We start with a minibinder of 64 residues, set against an HPt domain-containing protein from Gammaproteobacteria. Nothing here is measured in a lab: the structures are computed, and each effect is judged from the predicted interface.

Here is the target: MSDSTIVGDDEVPKWDIALEGLAKEAHRMKGGALNIDDFHRLALDNKIRFDDIMVTMFELCIHGEWQYIKDSTPVKITRETLDQLYVNARLQEKDLRGFTGEWRPVLRDSVATA

And here is the starting design: SPEISREMFNNILEVVEANGIEDRDEVFDVVKRLYPGLSDAEAAIIRDIFMVLWGFYKARMAAQ

Predicted starting complex, target first:
Amino acid sequence: MSDSTIVGDDEVPKWDIALEGLAKEAHRMKGGALNIDDFHRLALDNKIRFDDIMVTMFELCIHGEWQYIKDSTPVKITRETLDQLYVNARLQEKDLRGFTGEWRPVLRDSVATA
Amino acid sequence: SPEISREMFNNILEVVEANGIEDRDEVFDVVKRLYPGLSDAEAAIIRDIFMVLWGFYKARMAAQ
């Protein structure tokens, strides 16, 4: 049984914690929201599988930690959204063609004290 | 060139935490043990990527 099946309810996957840290750094360095090309660059520069980055980004949106914006409008990313894209434990790049928007972290009480 | 996957990161971290490993050379040995098909150059790349991600992981855990 993969960790994703059990961890999804009670424990945040360690990969997602680590990768969110990397994504937040990339967001800070760019000074703005990240798009698919930015995630491709992150994958290339850090030798990370691109689809693993994208799964994490969708998970962060599902959990409300990040937000996806398309055409200046927040677009809700749901579990059903990810399930339709996630085939045979892989997220295929062809299925991401419609995701031309941008991802940004949601600033909440835990980080608003600065 | 080699890439780290979600599964690879989680597997390496599990071993590292279970054994109290902190040394970069020991992490290299873990990578080679878990993924013996990697060349030394490939394993060193994976180890270096792991060390960066592990740093972000620890920083997030310390901030909680």
């Amino acid at each position: 049984m993969s960790d994703s099946t059990i961890v999804g309810d009670d424990e945040v996957p360690k990969w997602d914690i680590a990768l969110e840290g990397l994504a937040k750094e990339a967001h800070r360095m760019k000074g703005g929201a990240l798009n698919i090309d930015d995630f491709h660059r992150l994958a290339l520069d850090n030798k990370i599988r691109f689809d693993d980055i994208m799964v994490t980004m969708f998970e962060l949106c599902i959990h409300g930690e990040w937000q996806y914006i398309k055409d200046s409008t927040p677009v809700k990313i749901t579990r059903e959204t990810l399930d339709q894209l996630y085939v045979n434990a892989r997220l295929q790049e062809k299925d991401l063609r419609g995701f031309t928007g941008e991802w940004r972290p949601v600033l909440r009480d835990s980080v608003a004290t600065a | 060139s080699p890439e780290i996957s979600r599964e690879m990161f989680n597997n390496i971290l599990e071993v590292v935490e279970a054994n109290g490993i902190e040394d970069r050379d020991e992490v290299f040995d873990v990578v080679k043990r878990l993924y013996p098909g990697l060349s030394d150059a490939e394993a060193a790349i994976i180890r270096d990527i792991f060390m960066v991600l592990w740093g972000f992981y620890k920083a997030r855990m310390a901030a909680q």

The binder's opening loop runs along the target loop from Lys47 to Arg49. Its first helix meets target Lys14, Trp15 and Asp52. Its third helix reaches from target Asn46 across the helical surface between Lys14 and Glu25. We compare each variant with the best design so far, which we call the reference.

## E3K

Variant E3K leaves predicted affinity about level. In the binder's opening loop, Glu3 rests against target Lys47, Ile48 and Arg49, and lysine keeps the two basic neighbours. Reversing the charge apparently matters little here, so we stay with the starting design.

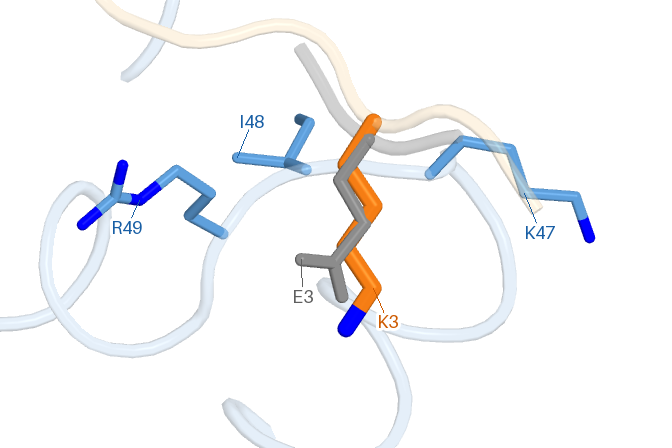
Here is E3K, with the old side chain in gray, the new one in orange, and target Lys47, Ile48 and Arg49 in blue. Each close-up shows one of several predicted models, with close polar atoms joined by dashes; a bond that most other predictions lack is treated as absent in the text.

## S1E and R6I

With S1E and R6I, the complex is likely no different from the reference. Binder position 1 only grazes target Lys47 either way. In the first helix, Ile6 gives up arginine's hydrogen bond to target Tyr86. It still touches target Trp15 and Asp52 and keeps its backbone hydrogen bond to the latter, which may be enough. Neither change is kept.

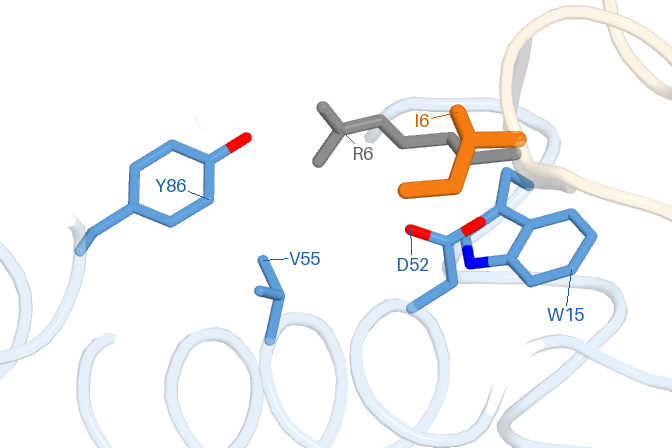
R6I is shown with target Trp15, Asp52, Val55 and Tyr86.

## S5N and F9M

For S5N with F9M, the predicted outcome is essentially unchanged affinity. Binder Asn5 eases away from target Arg49. In the first helix, Met9 retains only Trp15 of the ring's target partners Lys14, Trp15 and Ala18. Binder Arg6 may compensate, gaining a salt bridge to target Asp16 and a hydrogen bond to Thr56. The reference stands.

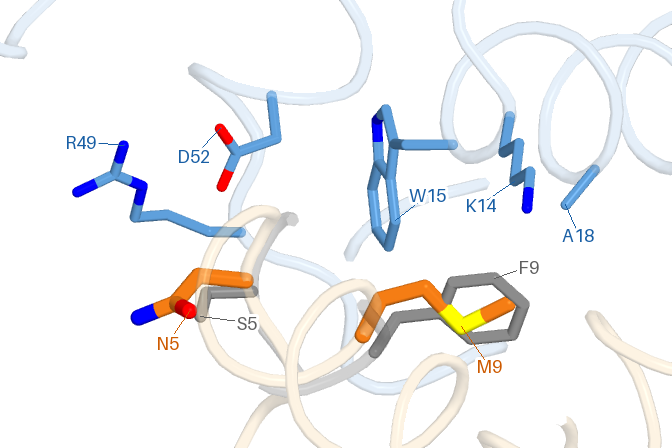
F9M and S5N appear with target Lys14, Trp15, Ala18, Arg49 and Asp52.

## I49F

Variant I49F brings a loss of predicted affinity. In the binder's third helix, phenylalanine touches target Asn46 and Lys47 just as isoleucine does, but nearby binder Ile45 loses contact with Lys47. The ring may crowd this spot, and a new salt bridge from binder Arg6 to target Asp16 does not rescue it.

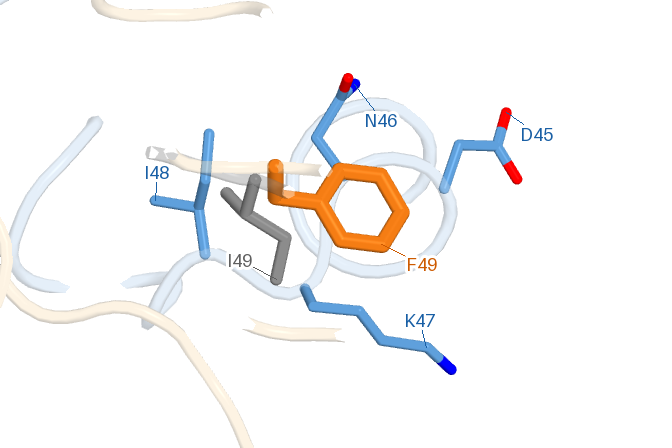
I49F is shown beside target Asp45, Asn46, Lys47 and Ile48.

## P2Q and I49W

The complex bearing P2Q and I49W is predicted to be looser than the reference. Binder position 2 still just brushes target Lys47, and Trp49 meets target Asn46 and Lys47. The Arg6 salt bridge appears again, while binder Ile45 parts from target Lys47 and binder Glu3 from target Ile48. Bulk at 49 is a plausible cause, though we cannot separate the two changes.

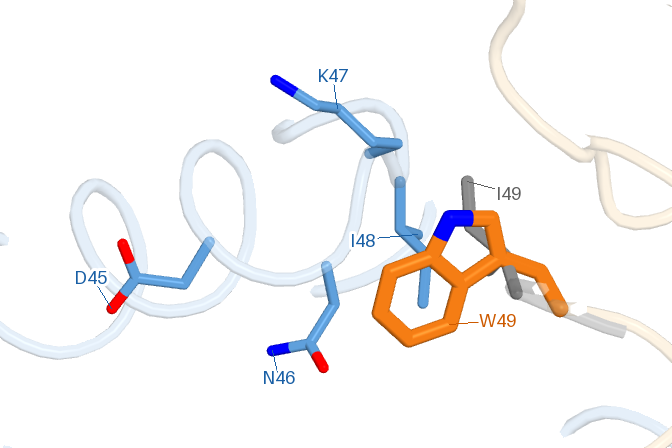
Here we see I49W with target Asp45, Asn46, Lys47 and Ile48.

## S5W and Y57F

For S5W with Y57F, we get about the same predicted affinity. In the third helix, Phe57 keeps tyrosine's contacts with target Lys14, Ile17 and Ala18, suggesting that the hydroxyl is dispensable. Binder position 5 switches from target Arg49 to Trp15, and the whole binder shifts. Its Glu3 leaves the target loop, while its Pro2 reaches target Val55 and its Arg6 reaches target Pro13 and Asp16. We keep neither change.

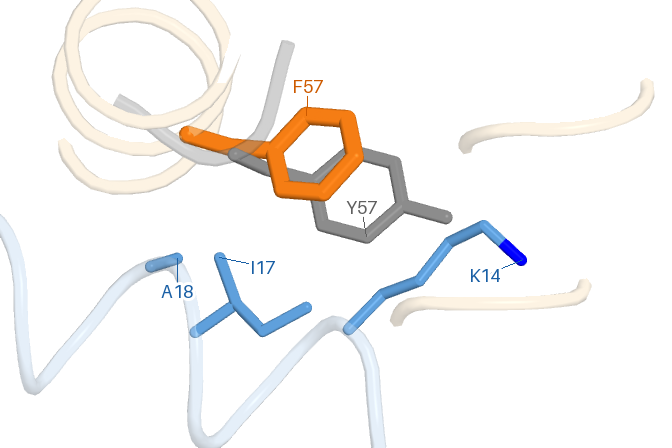
Y57F appears with target Lys14, Ile17 and Ala18.

## L53I

Variant L53I lowers predicted affinity. From the third helix, Leu53 reaches a hydrophobic patch formed by target Trp15, Leu22 and Ile48. Isoleucine, which branches closer to the backbone, reaches only Ile48. Binder Phe9 also loses target Lys14, and binder Ile45 loses target Lys47. Since these side chains are isomers, shape seems to be what counts.

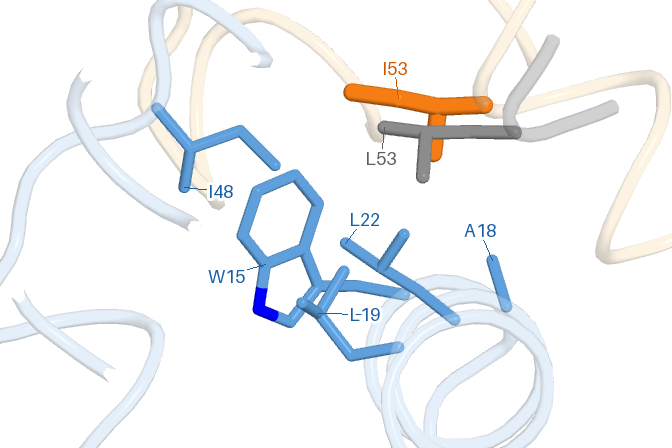
L53I is shown among target Trp15, Ala18, Leu19, Leu22 and Ile48.

## P2V and I4L

With P2V and I4L, the complex is predicted to be far tighter than the reference. Binder Val2, like proline, hardly meets target Lys47. Leu4 gives up contact with target Ile48, keeps Trp15, and adds a backbone hydrogen bond with target Arg49 to the existing one with Lys47. The two loops may now pair more comfortably, although neither change can take the credit alone. Both go into our new reference.

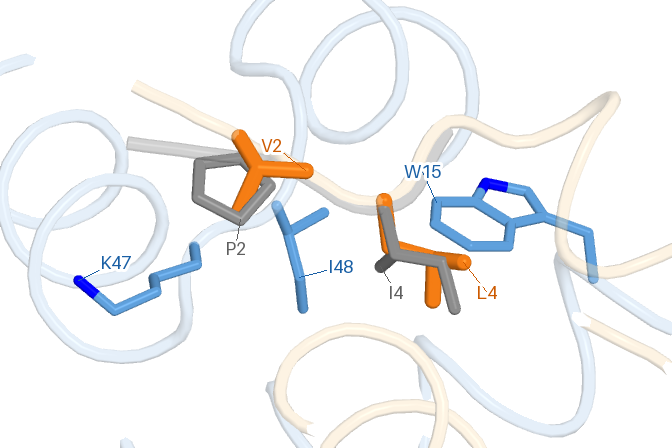
I4L and P2V appear with target Trp15, Lys47 and Ile48.

## E14D

For E14D, the predicted outcome is a loss of affinity. Glu14, in the binder's first helix, has no steady partner on the target, whereas aspartate forms a salt bridge with target Lys14. Binder Asn10 gains a hydrogen bond to the backbone of target Trp15, and binder Leu53 loses target Ala18. These contacts do not readily explain the loss.

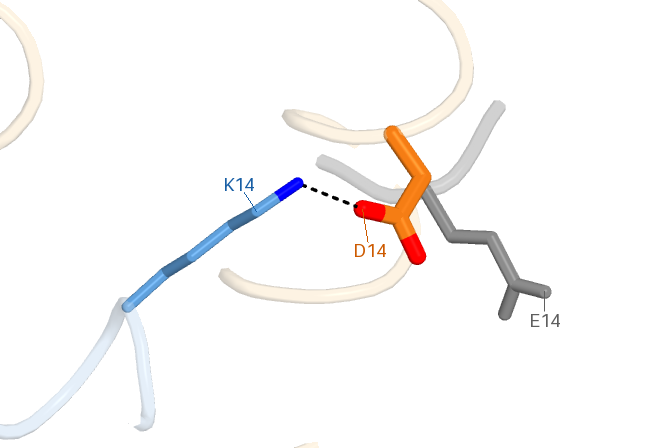
E14D is shown beside target Lys14.

## L13K

Variant L13K gives a large drop in predicted affinity. Both side chains lie against target Lys14 from the first helix, and binder Leu53 even gains target Leu19. Leucine can cover the hydrocarbon stem of the target's lysine, while a second lysine probably brings like charges too close. We keep Leu13.

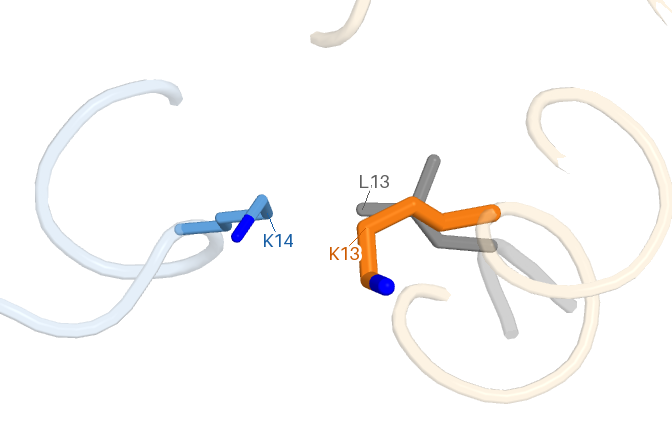
Here we see L13K with target Lys14.

## F9W and I49F

The complex bearing F9W and I49F is expected to be looser than the reference. Binder Trp9 keeps the contacts with target Lys14, Trp15 and Ala18. Phe49 stays on target Asn46 but trades Ile48 for Lys47, and binder Leu53 gains target Leu19. Given its earlier result alone, I49F is the natural suspect, and the effect of F9W remains open.

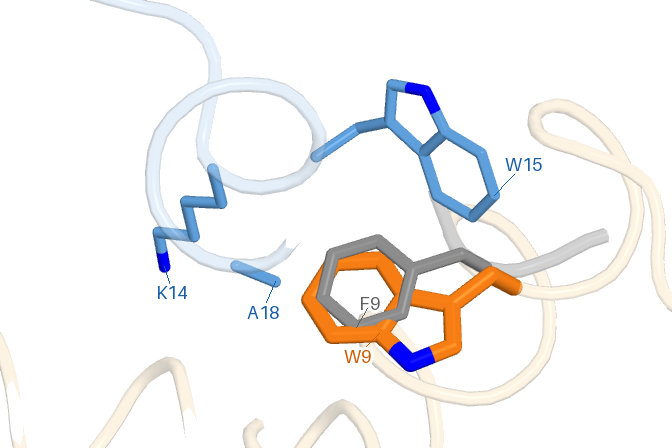
F9W appears with target Lys14, Trp15 and Ala18.

## I49S

For I49S, the prediction is a gain of affinity. Where isoleucine presses against target Asn46 and Ile48, serine makes a hydrogen bond to the backbone of Asn46. Elsewhere, binder Asn10 bonds to the backbone of target Trp15, and binder Arg60 and Met61 reach target Gly21 and Ile17, respectively. Taken with the aromatic variants, this suggests a spot suited to a small polar group. Ser49 joins Val2 and Leu4 in the reference.

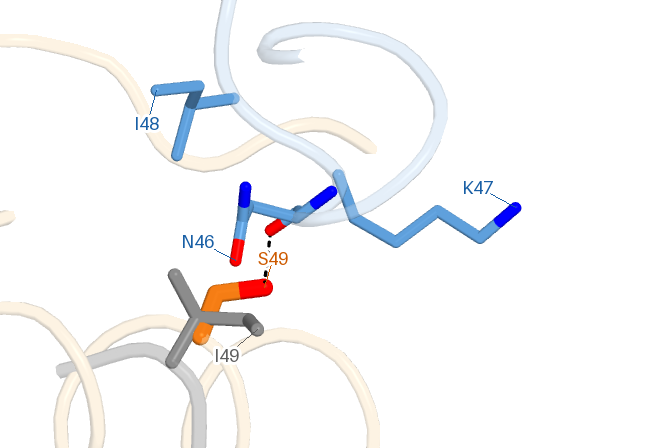
I49S is shown with target Asn46, Lys47 and Ile48.

## D29R and W54F

The variant with D29R and W54F comes out about even in predicted affinity. These positions lie in the binder's second and third helices, and neither touches the target steadily before or after, which probably explains the tie. The reference stands.

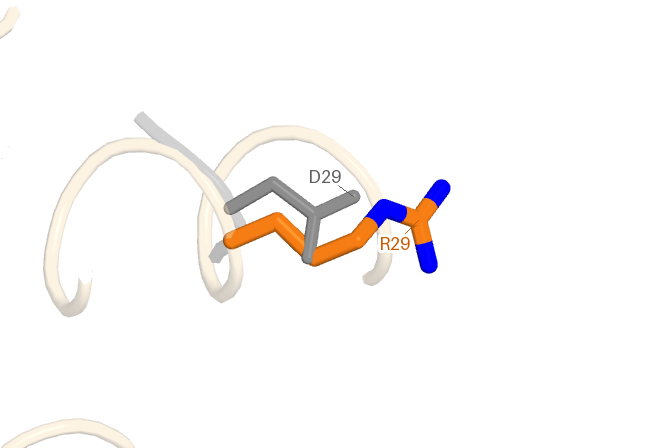
D29R is shown, with no target residue near enough to draw.

## F56Y

With F56Y, the complex is likely much the same as the reference. Either ring, on the third helix, lies over target Ala18, Gly21, Leu22 and Glu25. Glycine leaves room for a flat ring on a helix surface, and the added hydroxyl seems to contribute little. We keep Phe56.

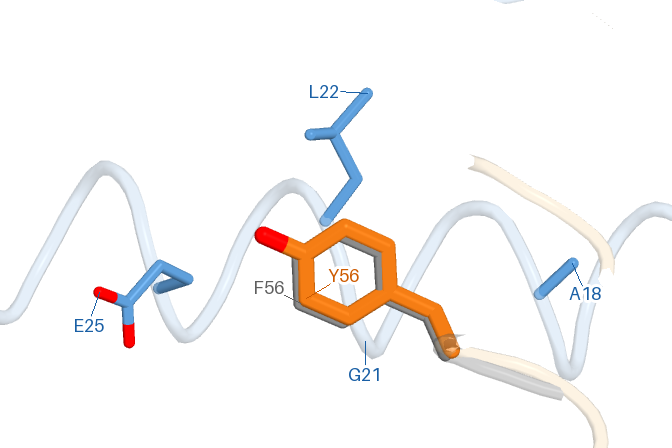
F56Y appears with target Ala18, Gly21, Leu22 and Glu25.

## R60K

For R60K, no real change in affinity is predicted. Late in the third helix, lysine stays against target Ile17 and near the like charge of Lys24, but loses arginine's contacts with Gly21 and Glu20, including the salt bridge. That bridge appears to be worth little. Arg60 stays in the reference.

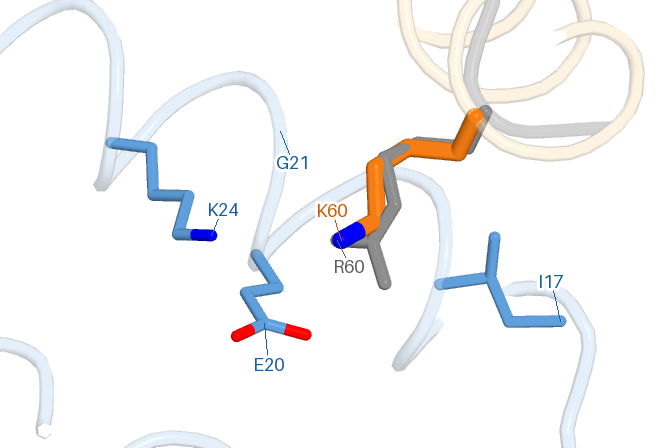
Here we see R60K with target Ile17, Glu20, Gly21 and Lys24.

## E3A and Y57N

The variant with E3A and Y57N roughly matches the reference in predicted affinity. Binder Ala3 keeps target Ile48 and Arg49 but loses Lys47. Asn57 gives up target Ile17 and Ala18, yet still touches Lys14 and bonds to its backbone. That bond, and a new contact from binder Leu53 to target Leu19, may offset these losses and others at binder Phe9, Asn10 and Arg60. Neither change is carried forward.

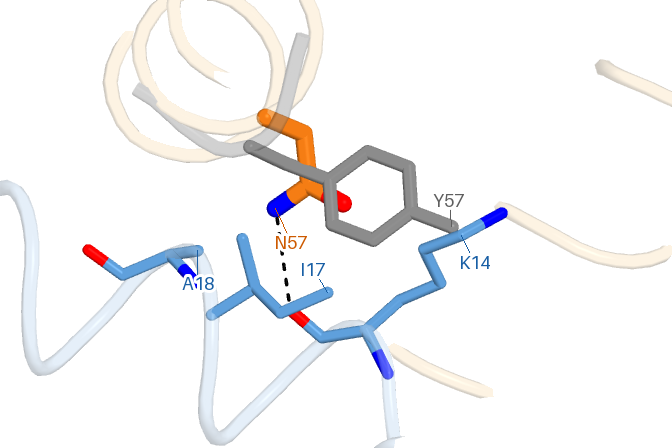
Y57N is shown with target Lys14, Ile17 and Ala18.

## L4I and S49I

The complex bearing L4I and S49I is predicted to be far looser than the reference. Binder Ile4 keeps both backbone bonds to the target loop and adds contact with target Trp15 and Ile48. Ile49 replaces serine's hydrogen bond with packing against target Asn46 and Lys47, while binder Leu53 loses target Ala18 and Leu22. The isoleucines may together unseat the third helix, but we cannot divide the blame.

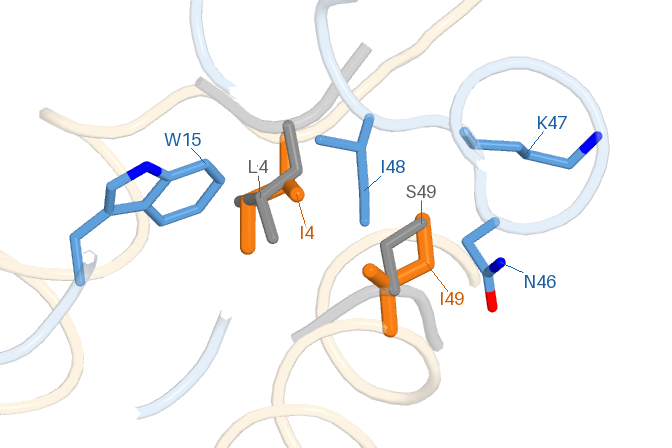
L4I and S49I appear with target Trp15, Asn46, Lys47 and Ile48.

## The design and its target

The overall best design carries P2V, I4L and I49S, and its predicted binding is far better than that of the start, with a confidently modelled interface.

Here is its sequence: SVELSREMFNNILEVVEANGIEDRDEVFDVVKRLYPGLSDAEAAIIRDSFMVLWGFYKARMAAQ

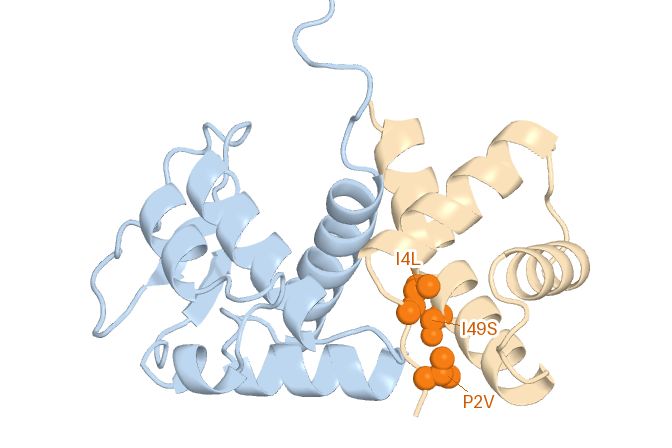
The whole complex shows the target in pale blue and the binder in pale orange, with side chains that differ from the start as orange spheres.

So what does this target want? The predictions favor an opening loop that pairs its backbone with target Lys47 and Arg49, with Val2 and Leu4 as the best combination tried. In the first helix, they favor nonpolar Leu13 against target Lys14. In the third, they favor a small polar Ser49 at the backbone of target Asn46, and Leu53 reaching the patch around target Trp15, Leu22 and Ile48. Either phenylalanine or tyrosine serves at binder position 56, and positions 3, 5, 6, 9, 57 and 60 touch the target but each tolerate some substitution.

The predictions argue against large hydrophobic side chains at binder position 49, isoleucine at 53, aspartate at 14 and restoring the isoleucines at 4 and 49 together. They also weigh heavily against lysine at binder position 13, where it faces the target's own lysine.